# Side chains at the interface between a minibinder and an Oligoflexus monooxygenase family protein

The target was a monooxygenase family protein from Oligoflexus, possibly just one domain of it. The site was a mostly helical surface of aromatic and aliphatic side chains, bordered by basic ones.

Target sequence: MKETLVQRPDLDKAEHLTLIVGLSCRNLRGFLFMWMNVISFIWATKKAPGCTHILPGVISPFSILLVSYWTSPRDMMRFVKAPAHMRWMQFIYKHPRSLNLFNETYGRPQSANYINSPRGYAGSLKSEQGRDV

Starting binder, 67 residues: SPSIFGPEEQQVFFEWNKEVLRIVLRTARAKGASPEEIQAIKDLQREVLLLIGGTEESFRKMVAQVD

This is the structural model for those sequences.
């Protein structure tokens, strides 16, 4: 039996934001917008300074969830205000019957547990975890 | 404004968007979509493609490959 590594991240690290974005389609325009842009959503976020990890998810063919982890609020706001992100928001506002959007920010988790490989918040701490190996 | 994506990434977006269009058109045709409904789908695809930095020529190439 292989030994399971349980990782316990430092939950007191100072600046941290978790950004949760949910997008769901209300019509065909929203469906095309969401699916044509999903890769660019993920890749633009991964390129953004201060984003340490992104965890994309598909809830259904009509709904996705993007969780991203940020080292500072300033870096996250710089991404939110970047031209690419502003173009996405302009499209969404221009077509209010096409998509539902929520965008929520959170701090560090109050507790965490991981079995085998770390995902989520622990994945955002890769520089901290480099000392464990 | 200039794209933050290089040529290789833009090619991935083109191929992905082409497959999205192919699936949607195939589904619409299977459900008996009219020529007007097919054109409306293409017009929506064009609108979204231009949003992500695509061109009219890129759109025409994409449609030609799925028609």
């Amino acid at each position: 039996m292989k030994e399971t590594l349980v990782q316990r991240p430092d939950l007191d690290k100072a600046e941290h934001l978790t950004l949760i974005v949910g997008l769901s389609c209300r019509n065909l325009r929203g469906f095309l917008f969401m699916w044509m842009n999903v890769i660019s959503f993920i890749w633009a976020t991964k390129k953004a300074p201060g984003c340490t990890h992104i965890l994309p998810g598909v809830i259904s063919p009509f709904s996705i969830l993007l969780v991203s982890y940020w080292t500072s609020p300033r870096d996250m706001m710089r991404f939110v205000k970047a031209p690419a992100h502003m173009r996405w928001m302009q499209f969404i506002y221009k077509h209010p019957r096409s998509l539902n959007l929520f965008n929520e920010t959170y701090g560090r988790p109050q507790s965490a547990n991981y079995i085998n490989s770390p995902r989520g918040y622990a994945g955002s701490l890769k520089s901290e975890q480099g000392r464990d190996v | 404004s200039p794209s933050i994506f290089g040529p290789e990434e833009q090619q991935v977006f083109f191929e992905w968007n082409k497959e999205v269009l192919r699936i949607v058109l195939r589904t619409a045709r299977a459900k008996g979509a009219s020529p007007e409904e097919i054109q409306a789908i293409k017009d929506l695809q064009r609108e979204v493609l231009l949003l992500i930095g695509g061109t009219e020529e890129s759109f025409r190439k994409m449609v030609a490959q799925v028609d």

The binder met the site with an N-terminal loop and two helices. Its loop and helix 1 lay along the target's stretch from Phe31 to Lys47, while helix 2 ran from the target's Leu28 and Arg29 toward Phe91 and His95.

All structures and changes in binding came from computation, with nothing measured. Each candidate carried two binder mutations and was compared with the incumbent, the best design up to that point.

## Helix 1, the loop and the facing side of helix 2

Candidate 1 combined p.Trp16Val and p.Val48Ile. The binder's Trp16 had hydrogen-bonded to the backbone of target Trp35 and packed against Trp35, Met36, Val38 and Ile39, while Val48 touched the target's Phe33, Met36 and Phe91. Predicted binding was greatly reduced, and no reliable complex emerged. Valine has neither the indole's breadth nor its hydrogen-bond donor, a likely cause, although the larger isoleucine may also have crowded position 48.

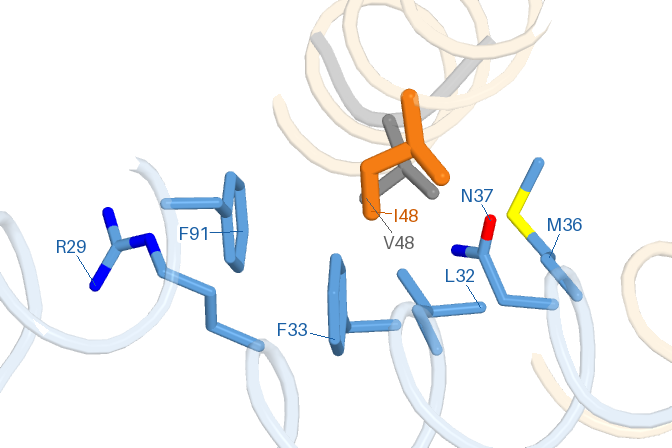
The p.Val48Ile mutation near target Phe33, Met36 and Phe91, with the old side chain gray, the new one orange and target residues blue. Throughout, dashed lines are the polar contacts of just the one model drawn; the discussion ignores those that don't recur across predictions.

Candidate 2 carried p.Phe13Tyr and p.Glu47Leu. Phe13 had rested on target Ile39, Ser40 and Trp43, and Glu47 had made a salt bridge to target Arg29 and a hydrogen bond to His95. The result was a large reduction in predicted binding, with no dependable pose. Tyrosine may have pushed a hydroxyl into a tight space, and leucine could not reproduce the polar contacts.

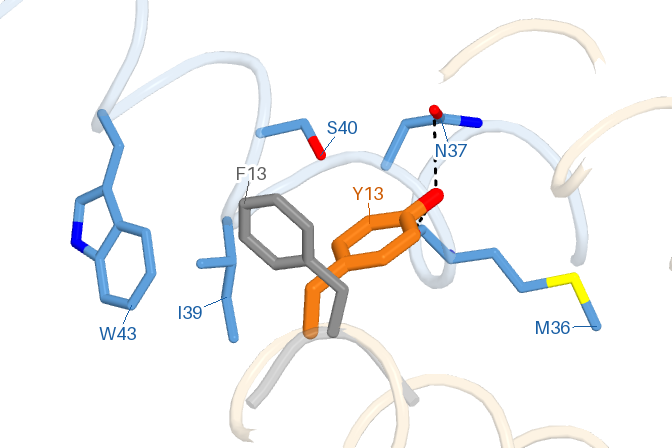
The p.Phe13Tyr mutation beside target Ile39, Ser40 and Trp43.

In candidate 3, p.Phe5Leu replaced a loop residue lying on target Ser40, Trp43, Ala44 and Lys47, and p.Leu51Ile altered a contact with target Phe91. Predicted binding was sharply reduced, leaving the binder's placement uncertain. Perhaps the loop needed a flat ring, or isoleucine's branching fitted poorly at position 51.

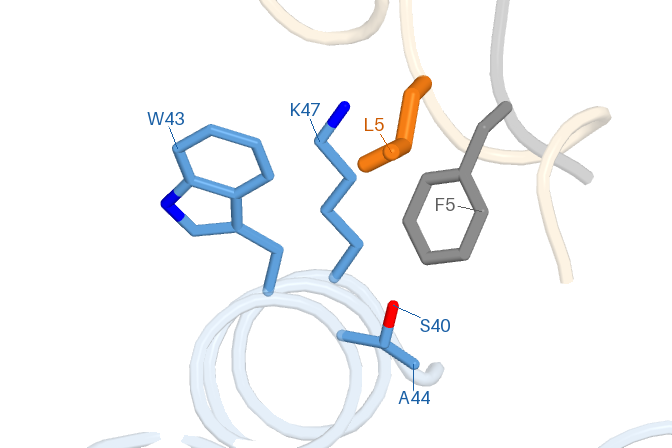
The p.Phe5Leu mutation among target Ser40, Trp43, Ala44 and Lys47.

Candidate 4 revisited p.Phe13Tyr, at the contact with target Ile39, Ser40 and Trp43, and added p.Leu49Gln, where leucine had touched target Met36. Again predicted binding was heavily reduced and no trustworthy pose appeared. Tyr13 became the suspect shared with candidate 2, though it was never tested alone.

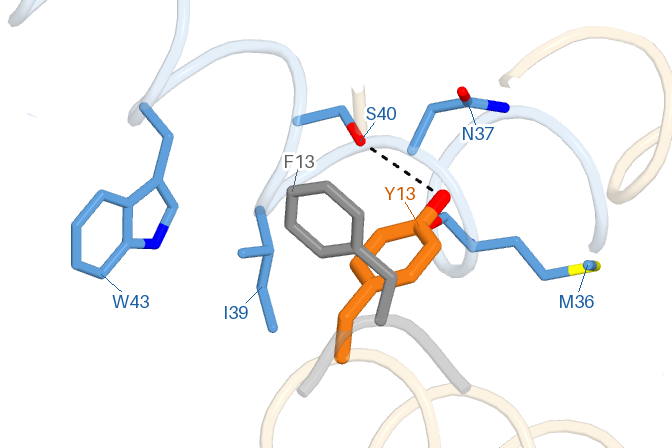
The p.Phe13Tyr mutation with target Met36, Ile39, Ser40 and Trp43.

Candidate 5 introduced p.Val24Phe and p.Leu51Tyr, whose original side chains had met target Phe31 and Phe91, respectively. This pair reduced predicted binding severely, with no convincing complex. Either new ring could have been too bulky for its space. The starting design remained the incumbent.

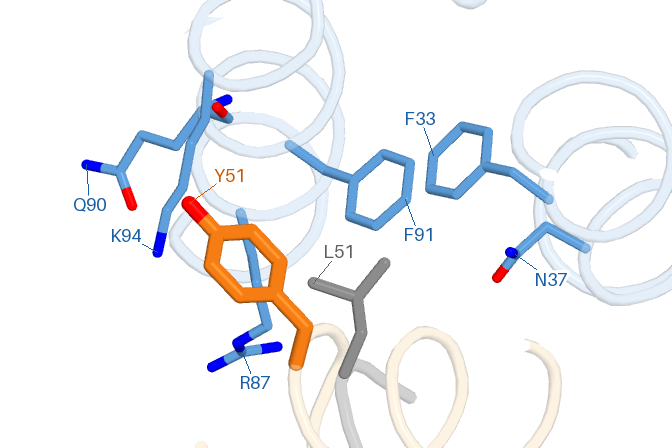
The p.Leu51Tyr mutation near target Arg87, Phe91 and Lys94.

## The ends of helix 2's contact strip, with loop and helix 1 positions

Candidate 6 paired p.Ile4Ala with p.Leu44Ile. The binder's Ile4 had touched target Ala44, and its Leu44 had lain against target Leu28 and Arg29. Predicted binding was clearly reduced. Ala4 made no lasting contact, while Ile44 kept Arg29 but exchanged Leu28 for Leu32, and the binder's Glu47 gained a salt bridge to target Lys94. Branching nearer the backbone may have cost position 44 its reach to Leu28, although the shortened loop residue could have contributed.

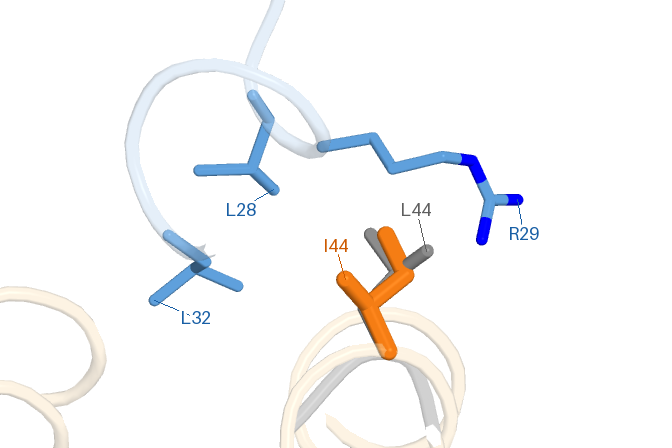
The p.Leu44Ile mutation beside target Leu28, Arg29 and Leu32.

Candidate 7 made p.Phe13Leu, at the contact with target Ile39, Ser40 and Trp43, and p.Leu44Gln, at the contact with target Leu28 and Arg29. A steep reduction in predicted binding followed, without a credible pose. Losing the ring and putting an amide into a greasy patch were both plausible causes.

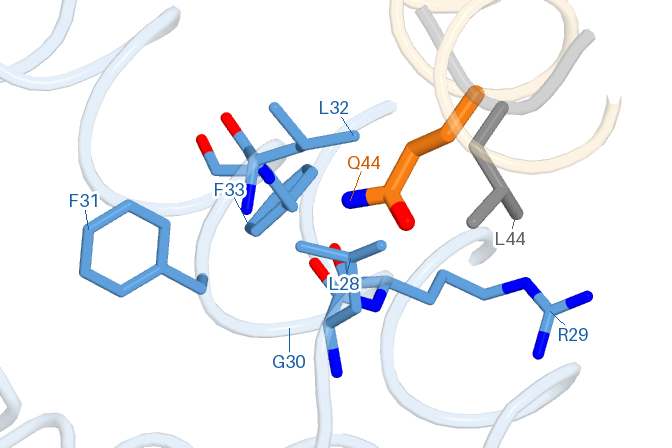
The p.Leu44Gln variant laid onto the incumbent's pose, near target Leu28, Arg29 and Leu32.

Candidate 8 changed neighbours with p.Leu51Pro and p.Ile52Met. Leu51 had packed against target Phe91, whereas Ile52 only grazed target Asn37. Predicted binding was greatly improved, and this became the incumbent. The backbone of Pro51 hydrogen-bonded to target Arg87, and Met52 reached target Trp88. The binder's Asn17 also gained a hydrogen bond to the backbone of target Met36, its Leu21 met the same residue, and its Val48 picked up target Leu32. Proline may have reshaped the helix end while flexible methionine settled against the aromatic ring, but their contributions could not be separated.

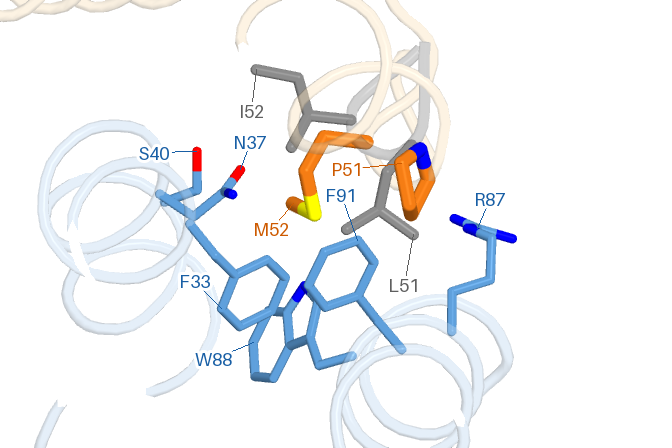
The p.Leu51Pro and p.Ile52Met mutations near target Asn37, Arg87, Trp88 and Phe91.

Candidate 9 brought together p.Glu9Asp and p.Val20Ser. Glu9 had leaned on target Trp43 and formed a salt bridge with Lys47, and Val20 had touched target Trp35 and Met36. Predicted binding was strongly reduced, and the pose could not be trusted. Aspartate probably offered too little carbon chain to cover Trp43, while serine put a polar group against hydrophobic partners.

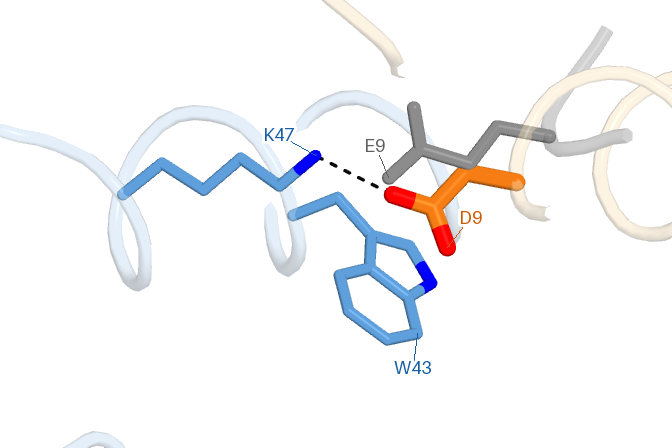
The p.Glu9Asp mutation next to target Trp43 and Lys47.

Candidate 10 carried p.Gln45Phe and p.Pro51Glu. Gln45 had contacted target Met36, and Pro51 had provided the backbone hydrogen bond to target Arg87. These mutations improved predicted binding and were carried forward with Met52 as the new incumbent. Phe45 covered target Leu32 and Met36. Glu51 packed against target Phe91 and His95, hydrogen-bonded to His95 and formed a salt bridge with Lys94, while Met52 added target Phe33 and Phe91. The Asn17 hydrogen bond and Leu21 contact disappeared, as did one between binder Ile41 and target Leu28. Glutamate seemed suited to this border, laying its carbons on a ring and its charge beside lysine, though Phe45 may have shared the credit.

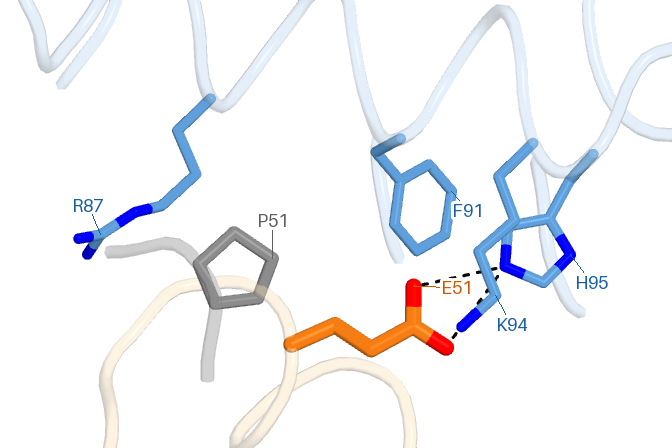
The p.Pro51Glu mutation among target Arg87, Phe91, Lys94 and His95.

## Around the target's Leu32 and Met36

Candidate 11 tested p.Phe45Leu, at the contact with target Leu32 and Met36, and p.Gly53Asn, where glycine had only brushed target Arg87. Predicted binding was essentially unchanged, so the incumbent stayed. Leu45 kept both partners and Asn53 rested on Arg87, but binder Val20 lost target Met36 and Met52 lost Trp88. Position 45 apparently did not require a ring.

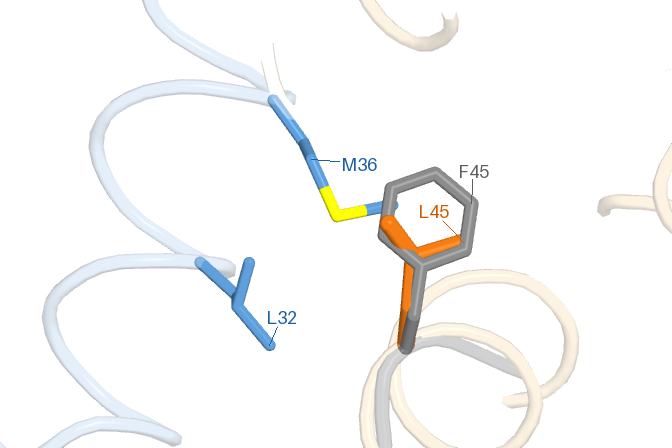
The p.Phe45Leu mutation against target Leu32 and Met36.

In candidate 12, p.Asn17Tyr enlarged a residue touching target Met36, and p.Leu44Val shortened one that by then touched target Leu28, Arg29 and Leu32. Predicted binding was drastically reduced, with no well-defined complex. Tyrosine may have crowded Met36, and valine may have lacked leucine's reach, as isoleucine had seemed to.

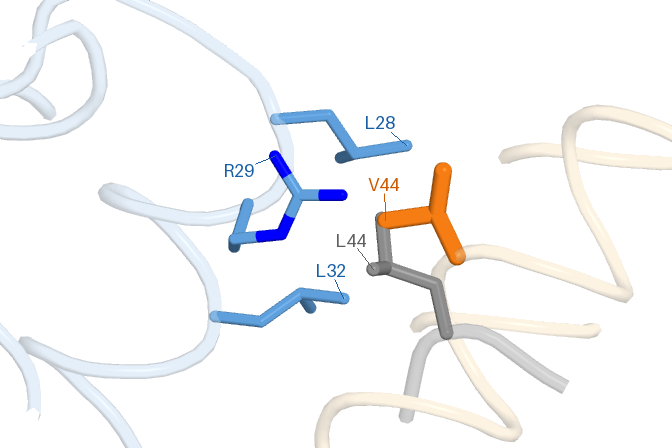
The p.Leu44Val mutation near target Leu28, Arg29 and Leu32.

Candidate 13 returned to p.Glu9Asp, at the contact with target Trp43 and Lys47, together with p.Phe45Arg, over target Leu32 and Met36. The reduction in predicted binding was large, and no reliable placement was found. A charge on that hydrophobic patch could have been costly, but Asp9, shared with candidate 9, might have accounted for the loss alone.

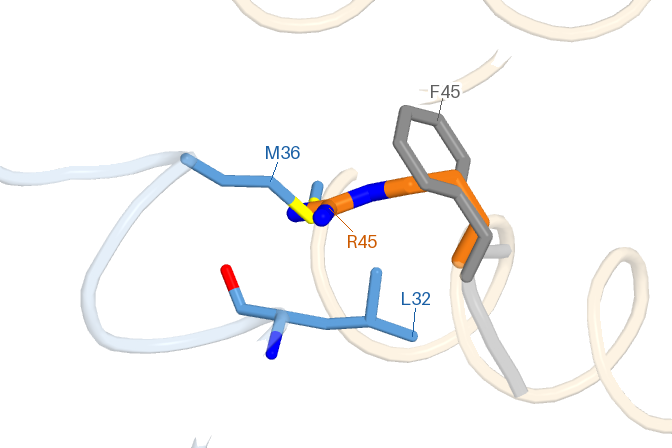
The p.Phe45Arg variant laid onto the incumbent's pose, beside target Leu32 and Met36.

Candidate 14 combined p.Phe45Val and p.Leu49Arg. Both original residues had touched target Met36, and Phe45 also met Leu32. Predicted binding stayed about the same, and neither mutation was kept. The replacements preserved those contacts. Elsewhere, Asn17 regained its hydrogen bond, and Glu47 and Glu51 packed against target Arg29 and Lys94, respectively, while Trp16 lost its packing on target Trp35 and Val48 lost Leu32. Arginine's carbon chain probably stood in for leucine with its charge pointing away. This tolerance added to the suspicion on Tyr13 in candidate 4.

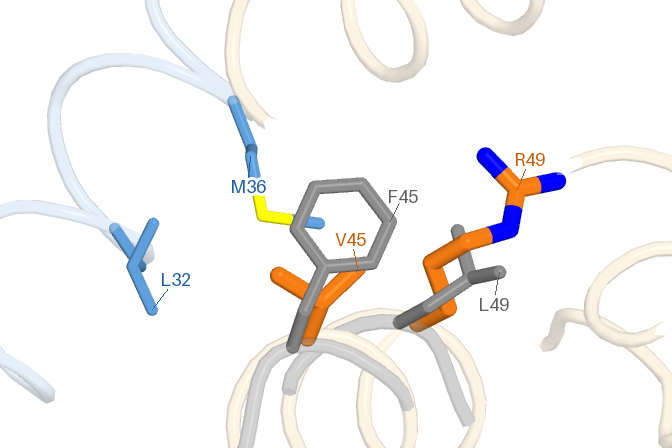
The p.Phe45Val and p.Leu49Arg mutations beside target Leu32 and Met36.

## Around the target's Trp43 and Lys47

Candidate 15 made p.Ser1Ala and p.Glu9Phe. Ser1, initially hydrogen-bonded to target Arg87, had no persistent partner in the incumbent, while Glu9 still engaged target Trp43 and Lys47. There was no real change in predicted binding. Ala1 stayed free, and Phe9 packed against target Ile39, Ser40 and Trp43. Among the accompanying shifts, the backbone of Ile4 hydrogen-bonded to Trp43 and Phe5 traded target Lys47 for Ala84, while Val12 lost Trp43 and Phe13 lost Ser40. New packing plausibly offset the missing salt bridge, suggesting that reach mattered more than charge at position 9.

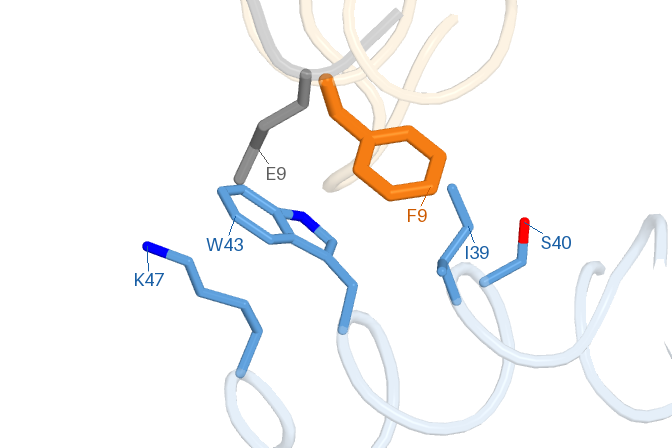
The p.Glu9Phe mutation near target Ile39, Ser40, Trp43 and Lys47.

Candidate 16 paired p.Phe5Tyr with p.Met52Ser. Phe5 had lain on target Ser40, Trp43, Ala44 and Lys47, and Met52 on target Phe33, Asn37, Arg87, Trp88 and Phe91. Predicted binding was left roughly unchanged. Tyr5 retained packing on Ser40 and Lys47 and hydrogen-bonded to the Ser40 backbone. Ser52 hydrogen-bonded to Asn37, and the backbone of binder Ile4 to Lys47. Polar contacts may have compensated, though the contacts did not fully explain why so much packing was dispensable.

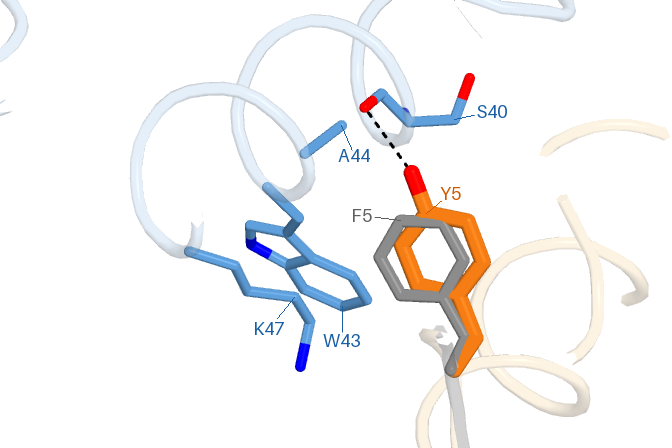
The p.Phe5Tyr mutation among target Ser40, Trp43, Ala44 and Lys47.

Candidate 17 carried p.Ile4Gly, at the contact with target Ala44, and p.Glu47Asp, at the salt bridge to target Arg29. Once more, predicted binding was effectively unchanged. Gly4 only skimmed target Lys47, and Asp47 had no stable partner. Binder Phe5 lost target Ser40, and Glu9 lost its salt bridge. These contacts were probably peripheral, which pointed toward Ile44 in candidate 6 and Tyr13 in candidate 2, although those had a different incumbent.

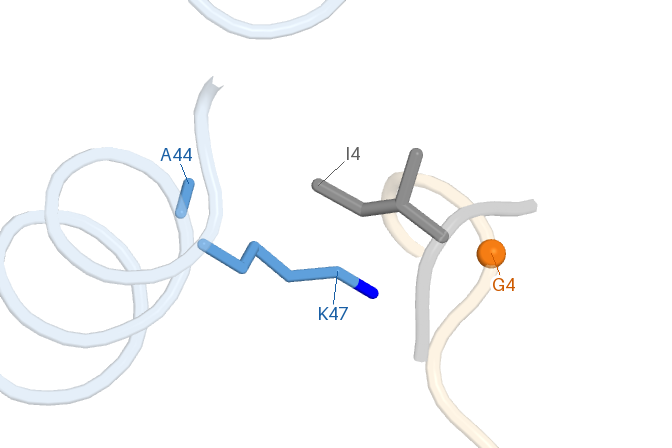
The p.Ile4Gly mutation near target Ala44 and Lys47.

## What this surface asked of a binder

The best design was candidate 10, which differed from the start by p.Gln45Phe, p.Leu51Glu and p.Ile52Met. Its predicted binding was greatly improved, and its interface was modelled with confidence.

Final binder: SPSIFGPEEQQVFFEWNKEVLRIVLRTARAKGASPEEIQAIKDLFREVLLEMGGTEESFRKMVAQVD

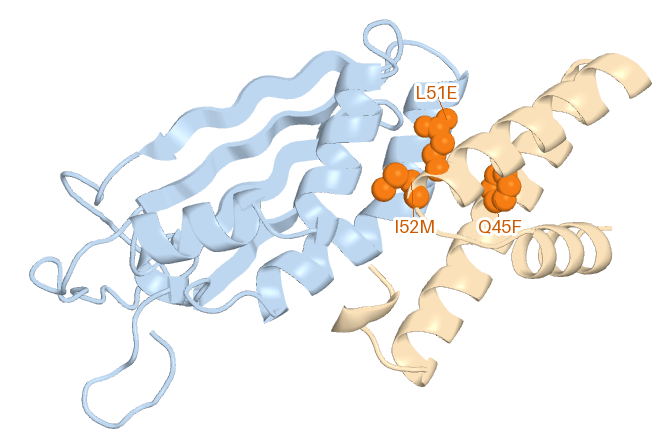
The final complex, with the target pale blue, the binder pale orange and side chains that differ from the start as orange spheres.

The predictions favored keeping a hydrophobic core: binder Phe13 against target Ile39 and Trp43, Trp16 over target Trp35 and Met36, and Leu44 against target Leu28 and Leu32. Every candidate that changed one of these lost ground, always alongside a second mutation. Valine at binder positions 20, 24 and 48 also looked worth keeping, on thinner evidence.

The computed gains came along helix 2. They favored glutamate at binder position 51, facing target Phe91, Lys94 and His95, and a nonpolar residue at 45, where phenylalanine, leucine and valine all served. Position 52 accepted either methionine packing or a serine hydrogen bond. Near target Trp43, the models favored an aromatic ring at binder position 5 and glutamate or phenylalanine at 9, while positions 1, 4, 47, 49 and 53 showed some latitude.

The predictions argued most consistently against aspartate at binder position 9, replacing Phe13, and shorter, beta-branched or polar substitutes for Leu44. More tentatively, they disfavored shrinking Trp16, adding large rings at 17, 24 or 51, and placing arginine at 45.